# Designing a minibinder for a tRNA-splicing endonuclease

A protein surface that mixes aromatic rings, charged side chains and exposed backbone poses a chemical problem. A binder must cover the nonpolar parts while leaving every polar group access to water or to a suitable partner. Our target, the tRNA-splicing endonuclease from Methanopyri (possibly just one domain of it), presents such a surface, built mostly from strands and loops.

Target sequence: MLCAGNGGKELPRAKVFEGGSLVSKDYEDLKRRYFGTEHGNVLFLDPFETVYLTEKGEIDPETPEGEPMSVEELLSFFERRRPGFRAGYVVYRDLTERGYVVKSGFKYGGRFRVYEEDPDREHSKYVVRVVEPDTELSTRDVLRATRLAHSVRKDFVLAVVEDVEEPRIEYVMWRWKRL

Starting binder, 64 residues: GNEGLTPDERAQKEERIARLRAQIRYTKMLLDNPAKYLEDAEEYRIVRAAYEDAKKALAETEAL

Modelled complex:
């Protein structure tokens, strides 16, 4: 008997939790593209990676109970724990679409370490901080961030998200200079 | 310990610790009720290995 089995490709299933998602099989392509962090034989995707790969049709996200989740359900789920997540996702997606490898900090949902190539072999090129137009930044904070970034050969970038529904992002690079 | 770490290195260590703790908590939840969350014994074994590896990684990270 000819069995058609899985004649097409099944997407990796991703179990969603507050820290992102867990993929227990069929993730080698994702790992090769620098998504996630592997522990044992499991790939852990962060929240931005989880939404992005779902939106691109590359993973099937689900609740721990196995119920499918949509992109909008993921956005709402992660935003409950990380205010400003939607603005962060807009920036994450934009940078990823530009060909960067983007890694988020767990503590700060709106900060990204941005790499031009393999993050395991190089330091990040940019530290990107996501802000909304009404965000107040002190000159002391900006000076500290820019001087620190300069001392470790990174560029500090503000990503100003004007509108998450029809995304408009302005990237403002701040460089510390001694004149 | 934390002696000798730059502020950036300390921040990265704290972020890694927080990420590992979330992963450990989640994998433990799955392992505590596998009939509810996991498909079979193979998936249980895979997730248990991830749980144990994350615990080792946490202990190593905290020791730096």
């Amino acid at each position: 008997m000819l069995c058609a089995g899985n004649g097409g490709k099944e997407l990796p299933r991703a179990k969603v939790f507050e820290g992102g998602s867990l993929v227990s099989k069929d993730y080698e392509d994702l790992k090769r593209r620098y998504f996630g962090t592997e522990h044992g034989n499991v790939l852990f995707l962060d929240p931005f990676e989880t939404v992005y790969l779902t939106e691109k049709g590359e993973i099937d996200p689900e609740t721990p109970e196995g119920e499918p989740m949509s992109v909008e359900e993921l956005l709402s789920f992660f935003e409950r724990r990380r205010p400003g997540f939607r603005a962060g996702y807009v920036v994450y997606r934009d940078l990823t679409e530009r060909g960067y490898v983007v890694k988020s900090g767990f503590k700060y949902g709106g900060r990204f370490r941005v790499y031009e190539e393999d993050p395991d072999r190089e330091h990040s090129k940019y530290v990107v901080r996501v802000v909304e137009p009404d965000t107040e930044l002190s000159t002391r904070d900006v000076l500290r961030a820019t001087r620190l970034a300069h001392s470790v050969r990174k560029d500090f970038v503000l990503a100003v998200v004007e509108d998450v529904e029809e995304p408009r992002i302005e990237y403002v690079m701040w460089r510390w200079k001694r004149l | 310990g934390n002696e000798g770490l730059t502020p950036d290195e300390r921040a990265q260590k704290e972020e890694r610790i927080a990420r590992l703790r979330a992963q450990i908590r989640y994998t433990k939840m799955l392992l505590d009720n596998p009939a509810k969350y996991l498909e079979d014994a193979e998936e249980y074994r895979i997730v248990r290995a991830a749980y144990e590896d994350a615990k080792k990684a946490l202990a190593e990270t905290e020791a730096l």

Every structure and binding outcome here is a model's prediction, and none comes from a laboratory measurement.

The binder meets the target with two helices and the loop between them. Each design mutates the baseline, meaning the best design so far, and is compared with it. Mutations are always in the binder.

## The first helix and the target's Phe106 loop

The first design changes aspartate 8 to glutamate. Asp8 lies early in the first helix and only grazes the target's Lys154. The mutation is predicted to be severely damaging. The model finds no reliable placement for the binder, and so slight a contact does not explain why one extra methylene group should matter this much.

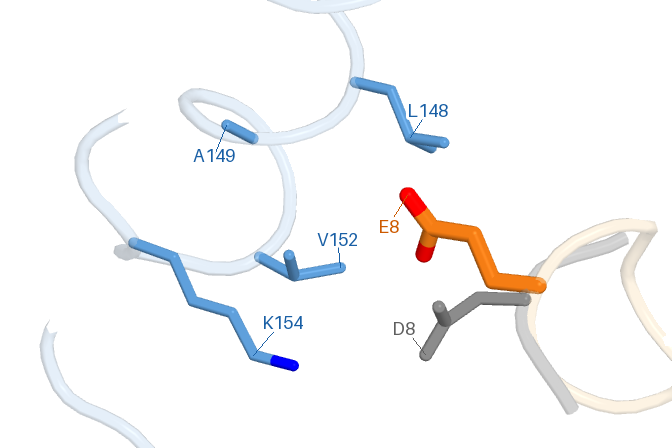
Aspartate 8 to glutamate, overlaid on the baseline pose near the target's Val152 and Lys154, with the old side chain in gray, the new one in orange and target residues in blue. Dashes in these pictures mark polar contacts in a single prediction; some don't hold up in repeat predictions, and the text doesn't count them.

Next come glutamate 15 to phenylalanine and alanine 18 to proline, both in the first helix. Glu15 brushes the target's Gly105, Phe106 and Lys107, while Ala18 rests against that same Phe106. By the model, this design is far less likely to bind, and its position is uncertain. Proline lacks the amide hydrogen that a helix needs and may distort it, but either mutation could be responsible.

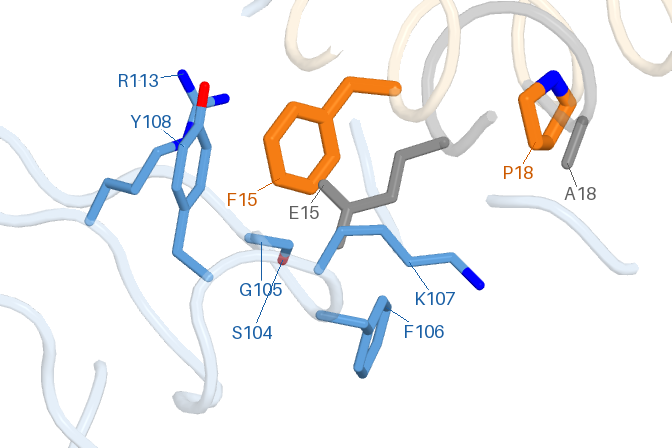
Glutamate 15 to phenylalanine and alanine 18 to proline, with the target's Gly105, Phe106 and Lys107.

One turn along, consider arginine 19 to tyrosine. Arg19 donates a hydrogen bond to the backbone of the target's Ser104 and lies against its Phe106. This mutation is predicted to weaken binding greatly, leaving no trustworthy complex. Arginine pairs a flexible stem with a hydrogen-bonding tip, and a rigid ring probably cannot do both jobs here.

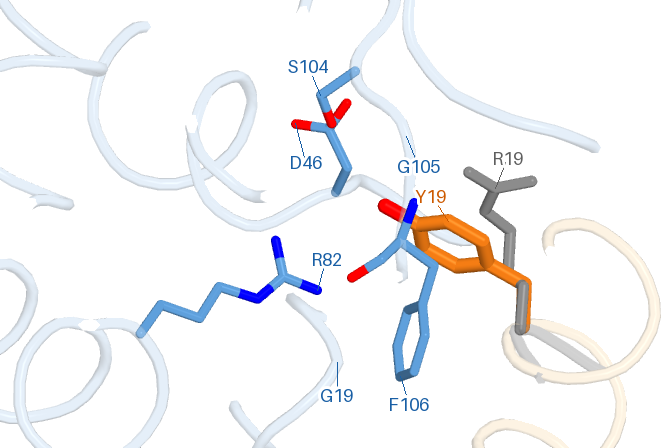
Arginine 19 to tyrosine, overlaid on the baseline pose beside the target's Ser104 and Phe106.

Another design combines arginine 19 to phenylalanine with alanine 22 to asparagine. Both original residues contact the target's Phe106, and Arg19 also makes the backbone hydrogen bond. The pair is predicted to be highly damaging, with no settled binding position. Phenylalanine has no side-chain donor, so losing the arginine is again a plausible cause. We cannot separate out the effect of Asn22.

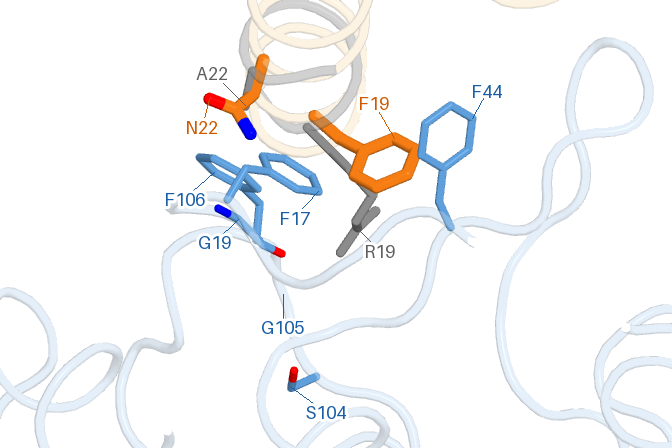
Arginine 19 to phenylalanine and alanine 22 to asparagine, with the target's Phe17, Ser104 and Phe106.

## Polar contacts along the first helix and connecting loop

Now take leucine 30 to isoleucine with glutamate 39 to tyrosine. Leu30, in the first helix, lightly touches the target's Lys15, Leu22 and Pro64. Glu39, in the connecting loop, forms a salt bridge with the target's Arg13. The design is less likely to bind, by the model, which cannot place it with confidence. Tyrosine removes the salt bridge's negative charge, and branched isoleucine suits a helix less well than leucine. Either may contribute.

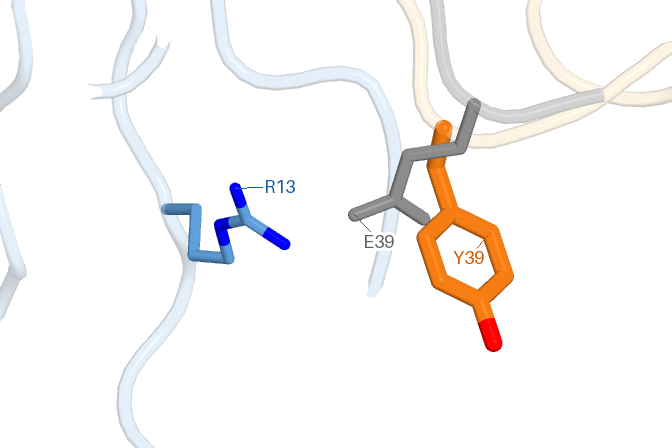
Glutamate 39 to tyrosine, overlaid on the baseline pose near the target's Arg13.

In the middle of the first helix, we change glutamine 23 to lysine. Gln23 hydrogen-bonds to the target's His39 and lies against its Phe44. Predicted binding weakens sharply, and no dependable arrangement emerges. A likely reason is that lysine brings a full charge into an aromatic patch, where shedding its water is costly.

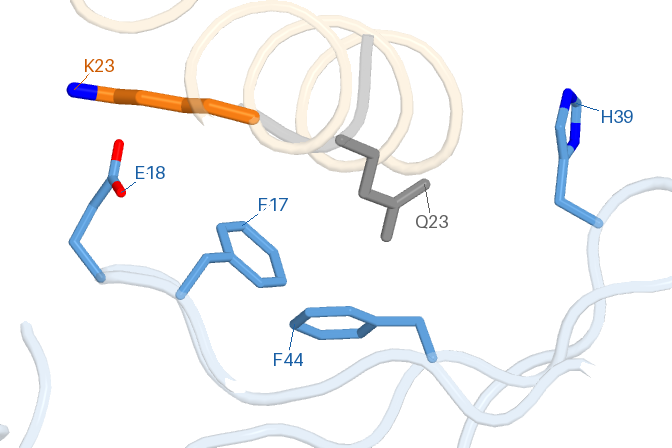
Glutamine 23 to lysine, with the target's Phe17, His39 and Phe44.

The following design makes just one change, glutamate 15 to proline, at the residue that skims the target's Gly105, Phe106 and Lys107. It is predicted to be very damaging, and the complex is poorly defined. Helix distortion could be involved, as could the loss of a carboxylate near the target's positive Lys107.

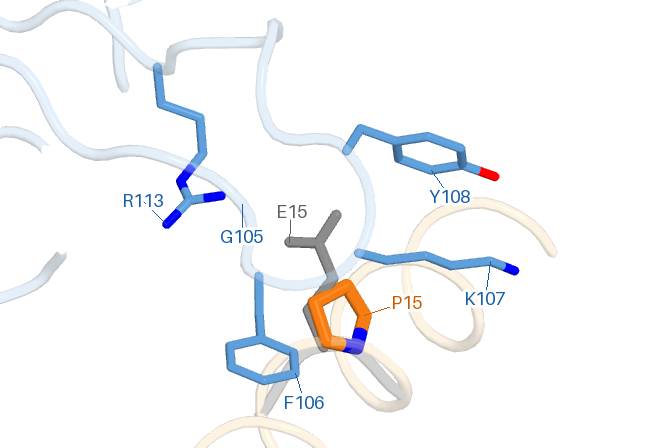
Glutamate 15 to proline, overlaid on the baseline pose beside the target's Gly105, Phe106 and Lys107.

Arginine 25 to aspartate alters a first-helix residue that forms a salt bridge with the target's Glu18. The model rates this design much less likely to bind and gives it no convincing position. Reversing the charge presumably replaces attraction with repulsion between two carboxylates.

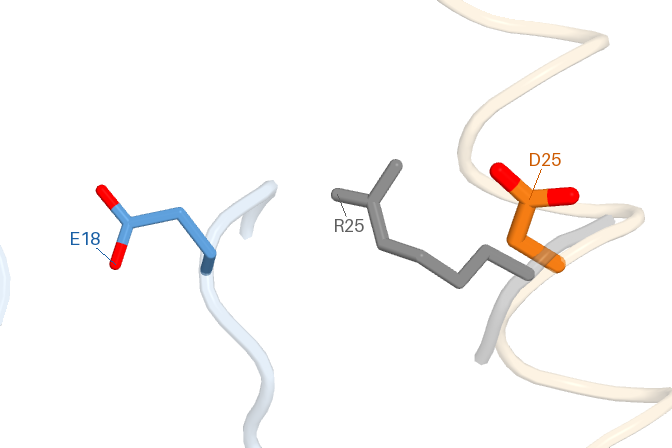
Arginine 25 to aspartate, with the target's Glu18.

With glutamate 15 to leucine, we revisit the light contact with the target's Phe106 loop. The predicted result is a large weakening of binding, again without a reliable complex. Leucine forms helices readily, so backbone distortion is an unlikely general explanation at this position. All three replacements remove the carboxylate, which suggests that it matters more than its sparse contacts imply. The starting design is still the baseline.

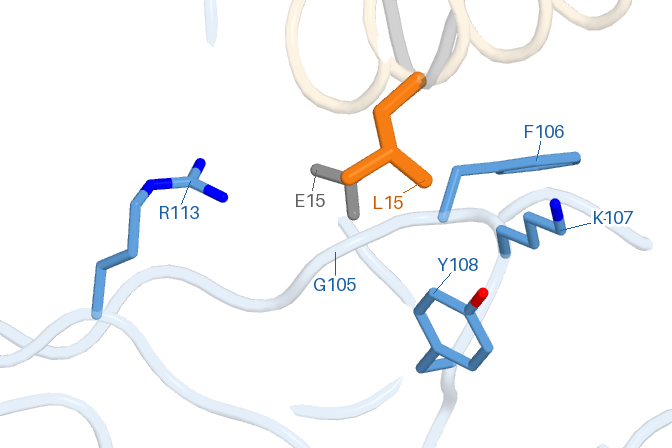
Glutamate 15 to leucine, overlaid on the baseline pose near the target's Phe106 and Lys107.

## The aromatic patch and its surroundings

Consider glutamine 23 to tyrosine, which replaces the amide that bonds to the target's His39 and touches its Phe44. This mutation is predicted to be strongly advantageous, and the design becomes the baseline. Tyr23 loses the hydrogen bond but contacts three target rings: Phe17, His39 and Phe44. A broad, neutral ring probably covers this patch better than either glutamine or charged lysine, and the extra packing appears to outweigh the lost bond.

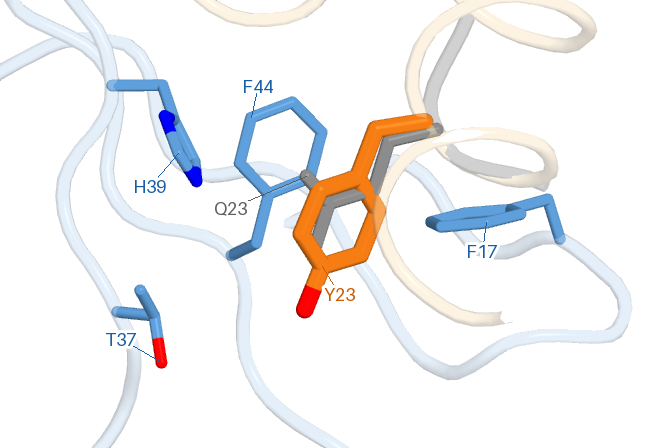
Glutamine 23 to tyrosine, with the target's Phe17, His39 and Phe44.

On this baseline we try leucine 30 to arginine and isoleucine 46 to arginine. Leu30 now sits against the target's Lys15, and Ile46, in the second helix, against its Asn41. Together they are predicted to weaken binding greatly. Arg30 keeps the Lys15 contact, while Arg46 trades Asn41 for a hydrogen bond to the backbone of the target's Ser24.

Elsewhere, the binder's Tyr26 and Tyr37 lose hydrogen bonds to the target's Val16 and Lys15, respectively, and the binder's Met29 leaves the target's Pro64. Added positive charge near the target's lysines may shift the whole interface, although neither arginine is tested alone. A new hydrogen bond must be weighed against what is lost around it.

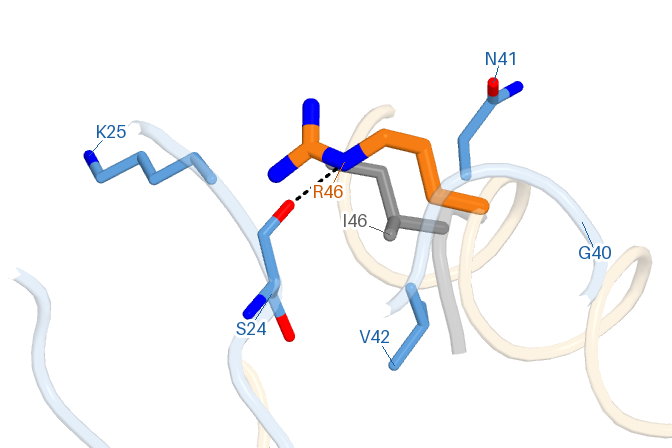
Isoleucine 46 to arginine, with the target's Ser24, Lys25 and Asn41.

The next design pairs arginine 16 to glutamate with leucine 20 to arginine, both in the first helix. Arg16 only just reaches the target's His39, and Leu20 lies against it. By the model, binding becomes far less likely, and the binder has no well-defined position. Rearranging charges beside the histidine may be unfavorable, but the contacts do not show which mutation is responsible.

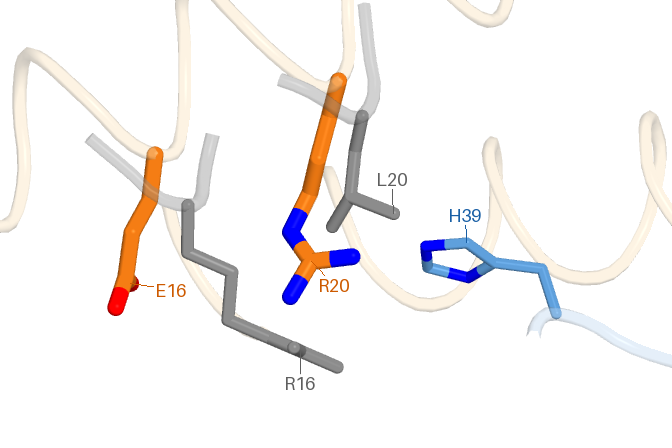
Arginine 16 to glutamate and leucine 20 to arginine, with the target's His39.

Glutamine 12 to serine is combined with alanine 54 to histidine. In this baseline, Gln12 of the first helix contacts the target's Arg113, and Ala54 of the second grazes its His39. The combination is predicted to be severely damaging and yields no credible complex. Serine may be too short to reach the arginine, or histidine too bulky for alanine's space.

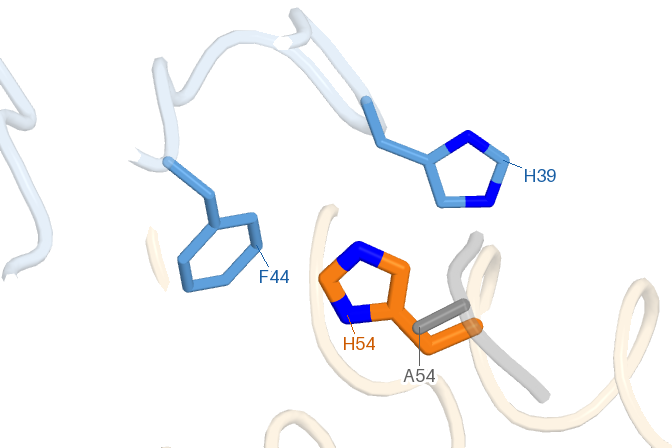
Alanine 54 to histidine, with the target's His39 and Phe44.

Now we make alanine 22 to serine and tyrosine 26 to phenylalanine, in the first helix. Ala22 touches the target's Phe106. Tyr26 nestles among the target's Lys15, Phe17, Leu22 and Pro64 and hydrogen-bonds to the backbone of its Val16. The pair is predicted to strengthen binding, so both mutations enter the baseline.

Ser22 retains the Phe106 contact, and Phe26 keeps all of the tyrosine's packing partners while giving up the hydrogen bond. That bond is evidently dispensable in this design, perhaps because it scarcely repays the cost of taking a hydroxyl out of water. The gain could come from either mutation or from both.

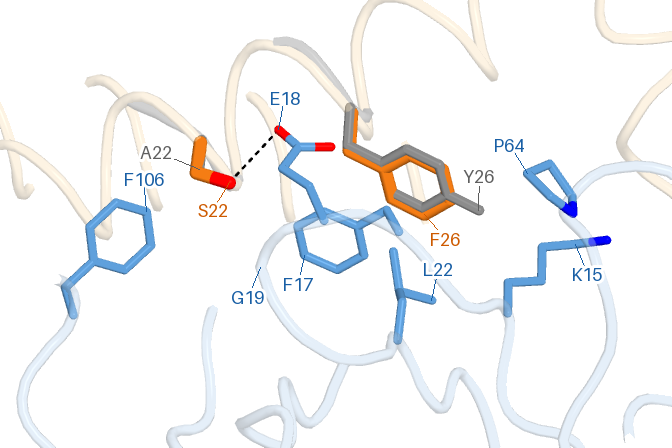
Alanine 22 to serine and tyrosine 26 to phenylalanine, with the target's Lys15, Phe17, Leu22, Pro64 and Phe106.

## The second helix and the edges of the site

Alanine 54 to serine changes a second-helix residue in faint contact with the target's His39. It is predicted to be tolerated, with about the same binding, so the baseline stays. Ser54 grazes the target's His39 and Phe44. It is probably small enough to fit without adding anything useful.

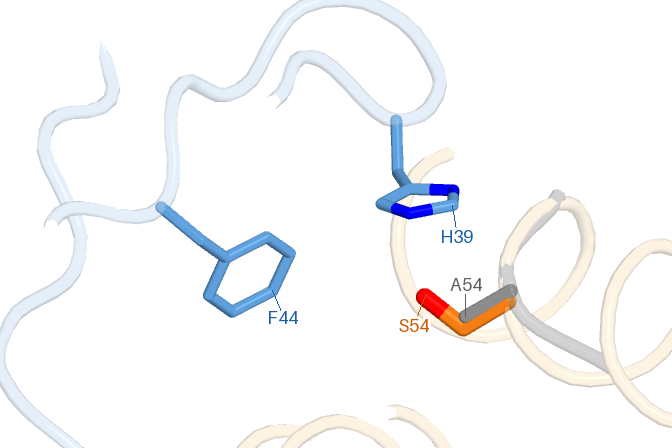
Alanine 54 to serine, with the target's His39 and Phe44.

Earlier in that helix we try glutamate 43 to leucine. Glu43 lightly touches the target's Lys15 and Ser24. This design is far less likely to bind, according to the model, and its placement is unreliable. The light contacts do not account for such a loss, though attraction to the nearby lysine may play a part.

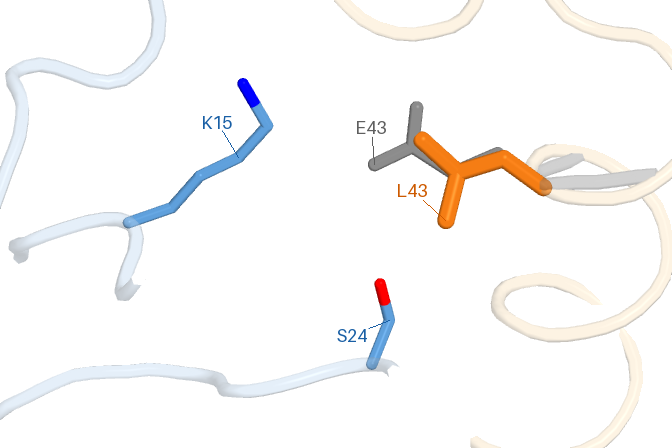
Glutamate 43 to leucine, overlaid on the baseline pose near the target's Lys15 and Ser24.

Alanine 57 to valine enlarges another second-helix residue that just reaches the target's His39. Predicted binding is essentially unchanged, and the baseline keeps alanine. Val57 does make fuller contact with the histidine, but any benefit may be small or offset by valine's poorer fit in a helix.

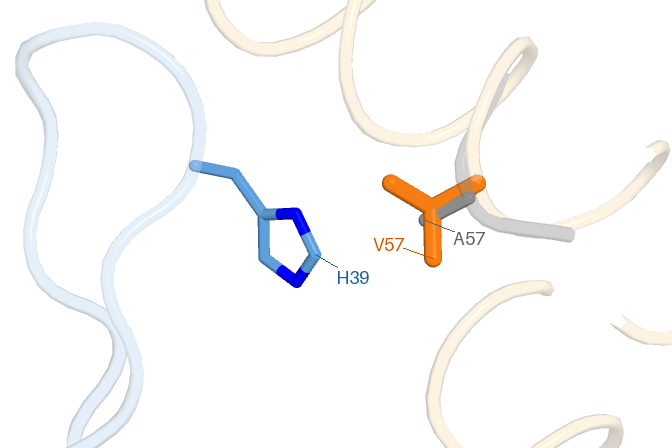
Alanine 57 to valine, with the target's His39.

Another design joins leucine 20 to asparagine with glutamate 39 to aspartate. Leu20 now only brushes the target's His39, while the binder's Glu39 pairs with the target's Arg13. The mutations are predicted to be tolerated, with no real gain, and are not carried forward. Asn20 hydrogen-bonds to the histidine, and Asp39 preserves the salt bridge. Charge may matter more than length at binder position 39, although the two mutations could mask each other.

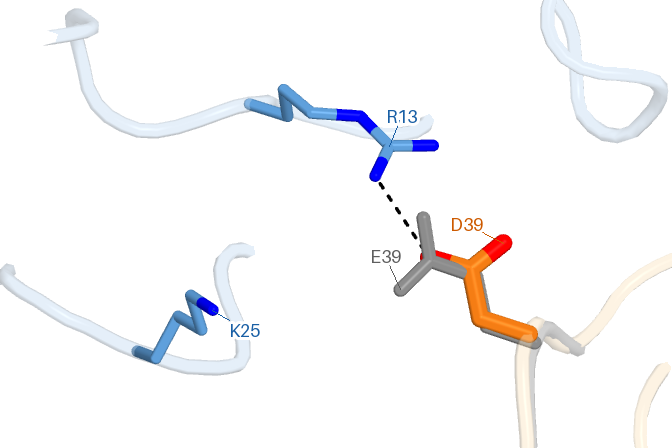
Glutamate 39 to aspartate, with the target's Arg13 and Lys25.

## The interface as a whole

The best design carries glutamine 23 to tyrosine, alanine 22 to serine and tyrosine 26 to phenylalanine. By the model, it is far more likely to bind than the starting design, and its interface is predicted with confidence.

Final binder: GNEGLTPDERAQKEERIARLRSYIRFTKMLLDNPAKYLEDAEEYRIVRAAYEDAKKALAETEAL

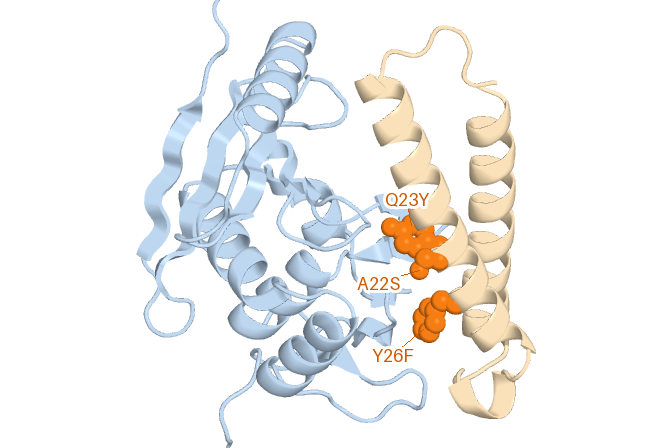
The whole final complex, with the target in pale blue, the binder in pale orange and the side chains that differ from the start as orange spheres.

The predictions favor an aromatic center. The binder's Tyr23 covers the target's Phe17, His39 and Phe44, and provides the clearest single gain. Beside it, the binder's Phe26 lies among the target's Lys15, Phe17, Leu22 and Pro64. Small residues at binder positions 18 and 22 rest against the target's Phe106.

Around this center, the predictions favor keeping polar partners matched. The binder needs Arg19 for the target's Ser104 backbone, Arg25 for its Glu18, and probably an acid at position 39 for its Arg13. The binder's Glu15, which in the final complex hydrogen-bonds to the target's Phe106 backbone, is also worth keeping, as are its Asp8 and Glu43. The binder's Tyr37 and Asp53 supply further hydrogen bonds but are untested.

The changes to avoid, by the model, are lysine at binder position 23, rings at 19, an acid at 25, nonpolar residues at 15 or 43, and arginines at 30 and 46 together. Extra contacts at the edge near the target's His39 bring no predicted gain. The predictions instead reward covering the target's aromatic patch while preserving the charged groups around it.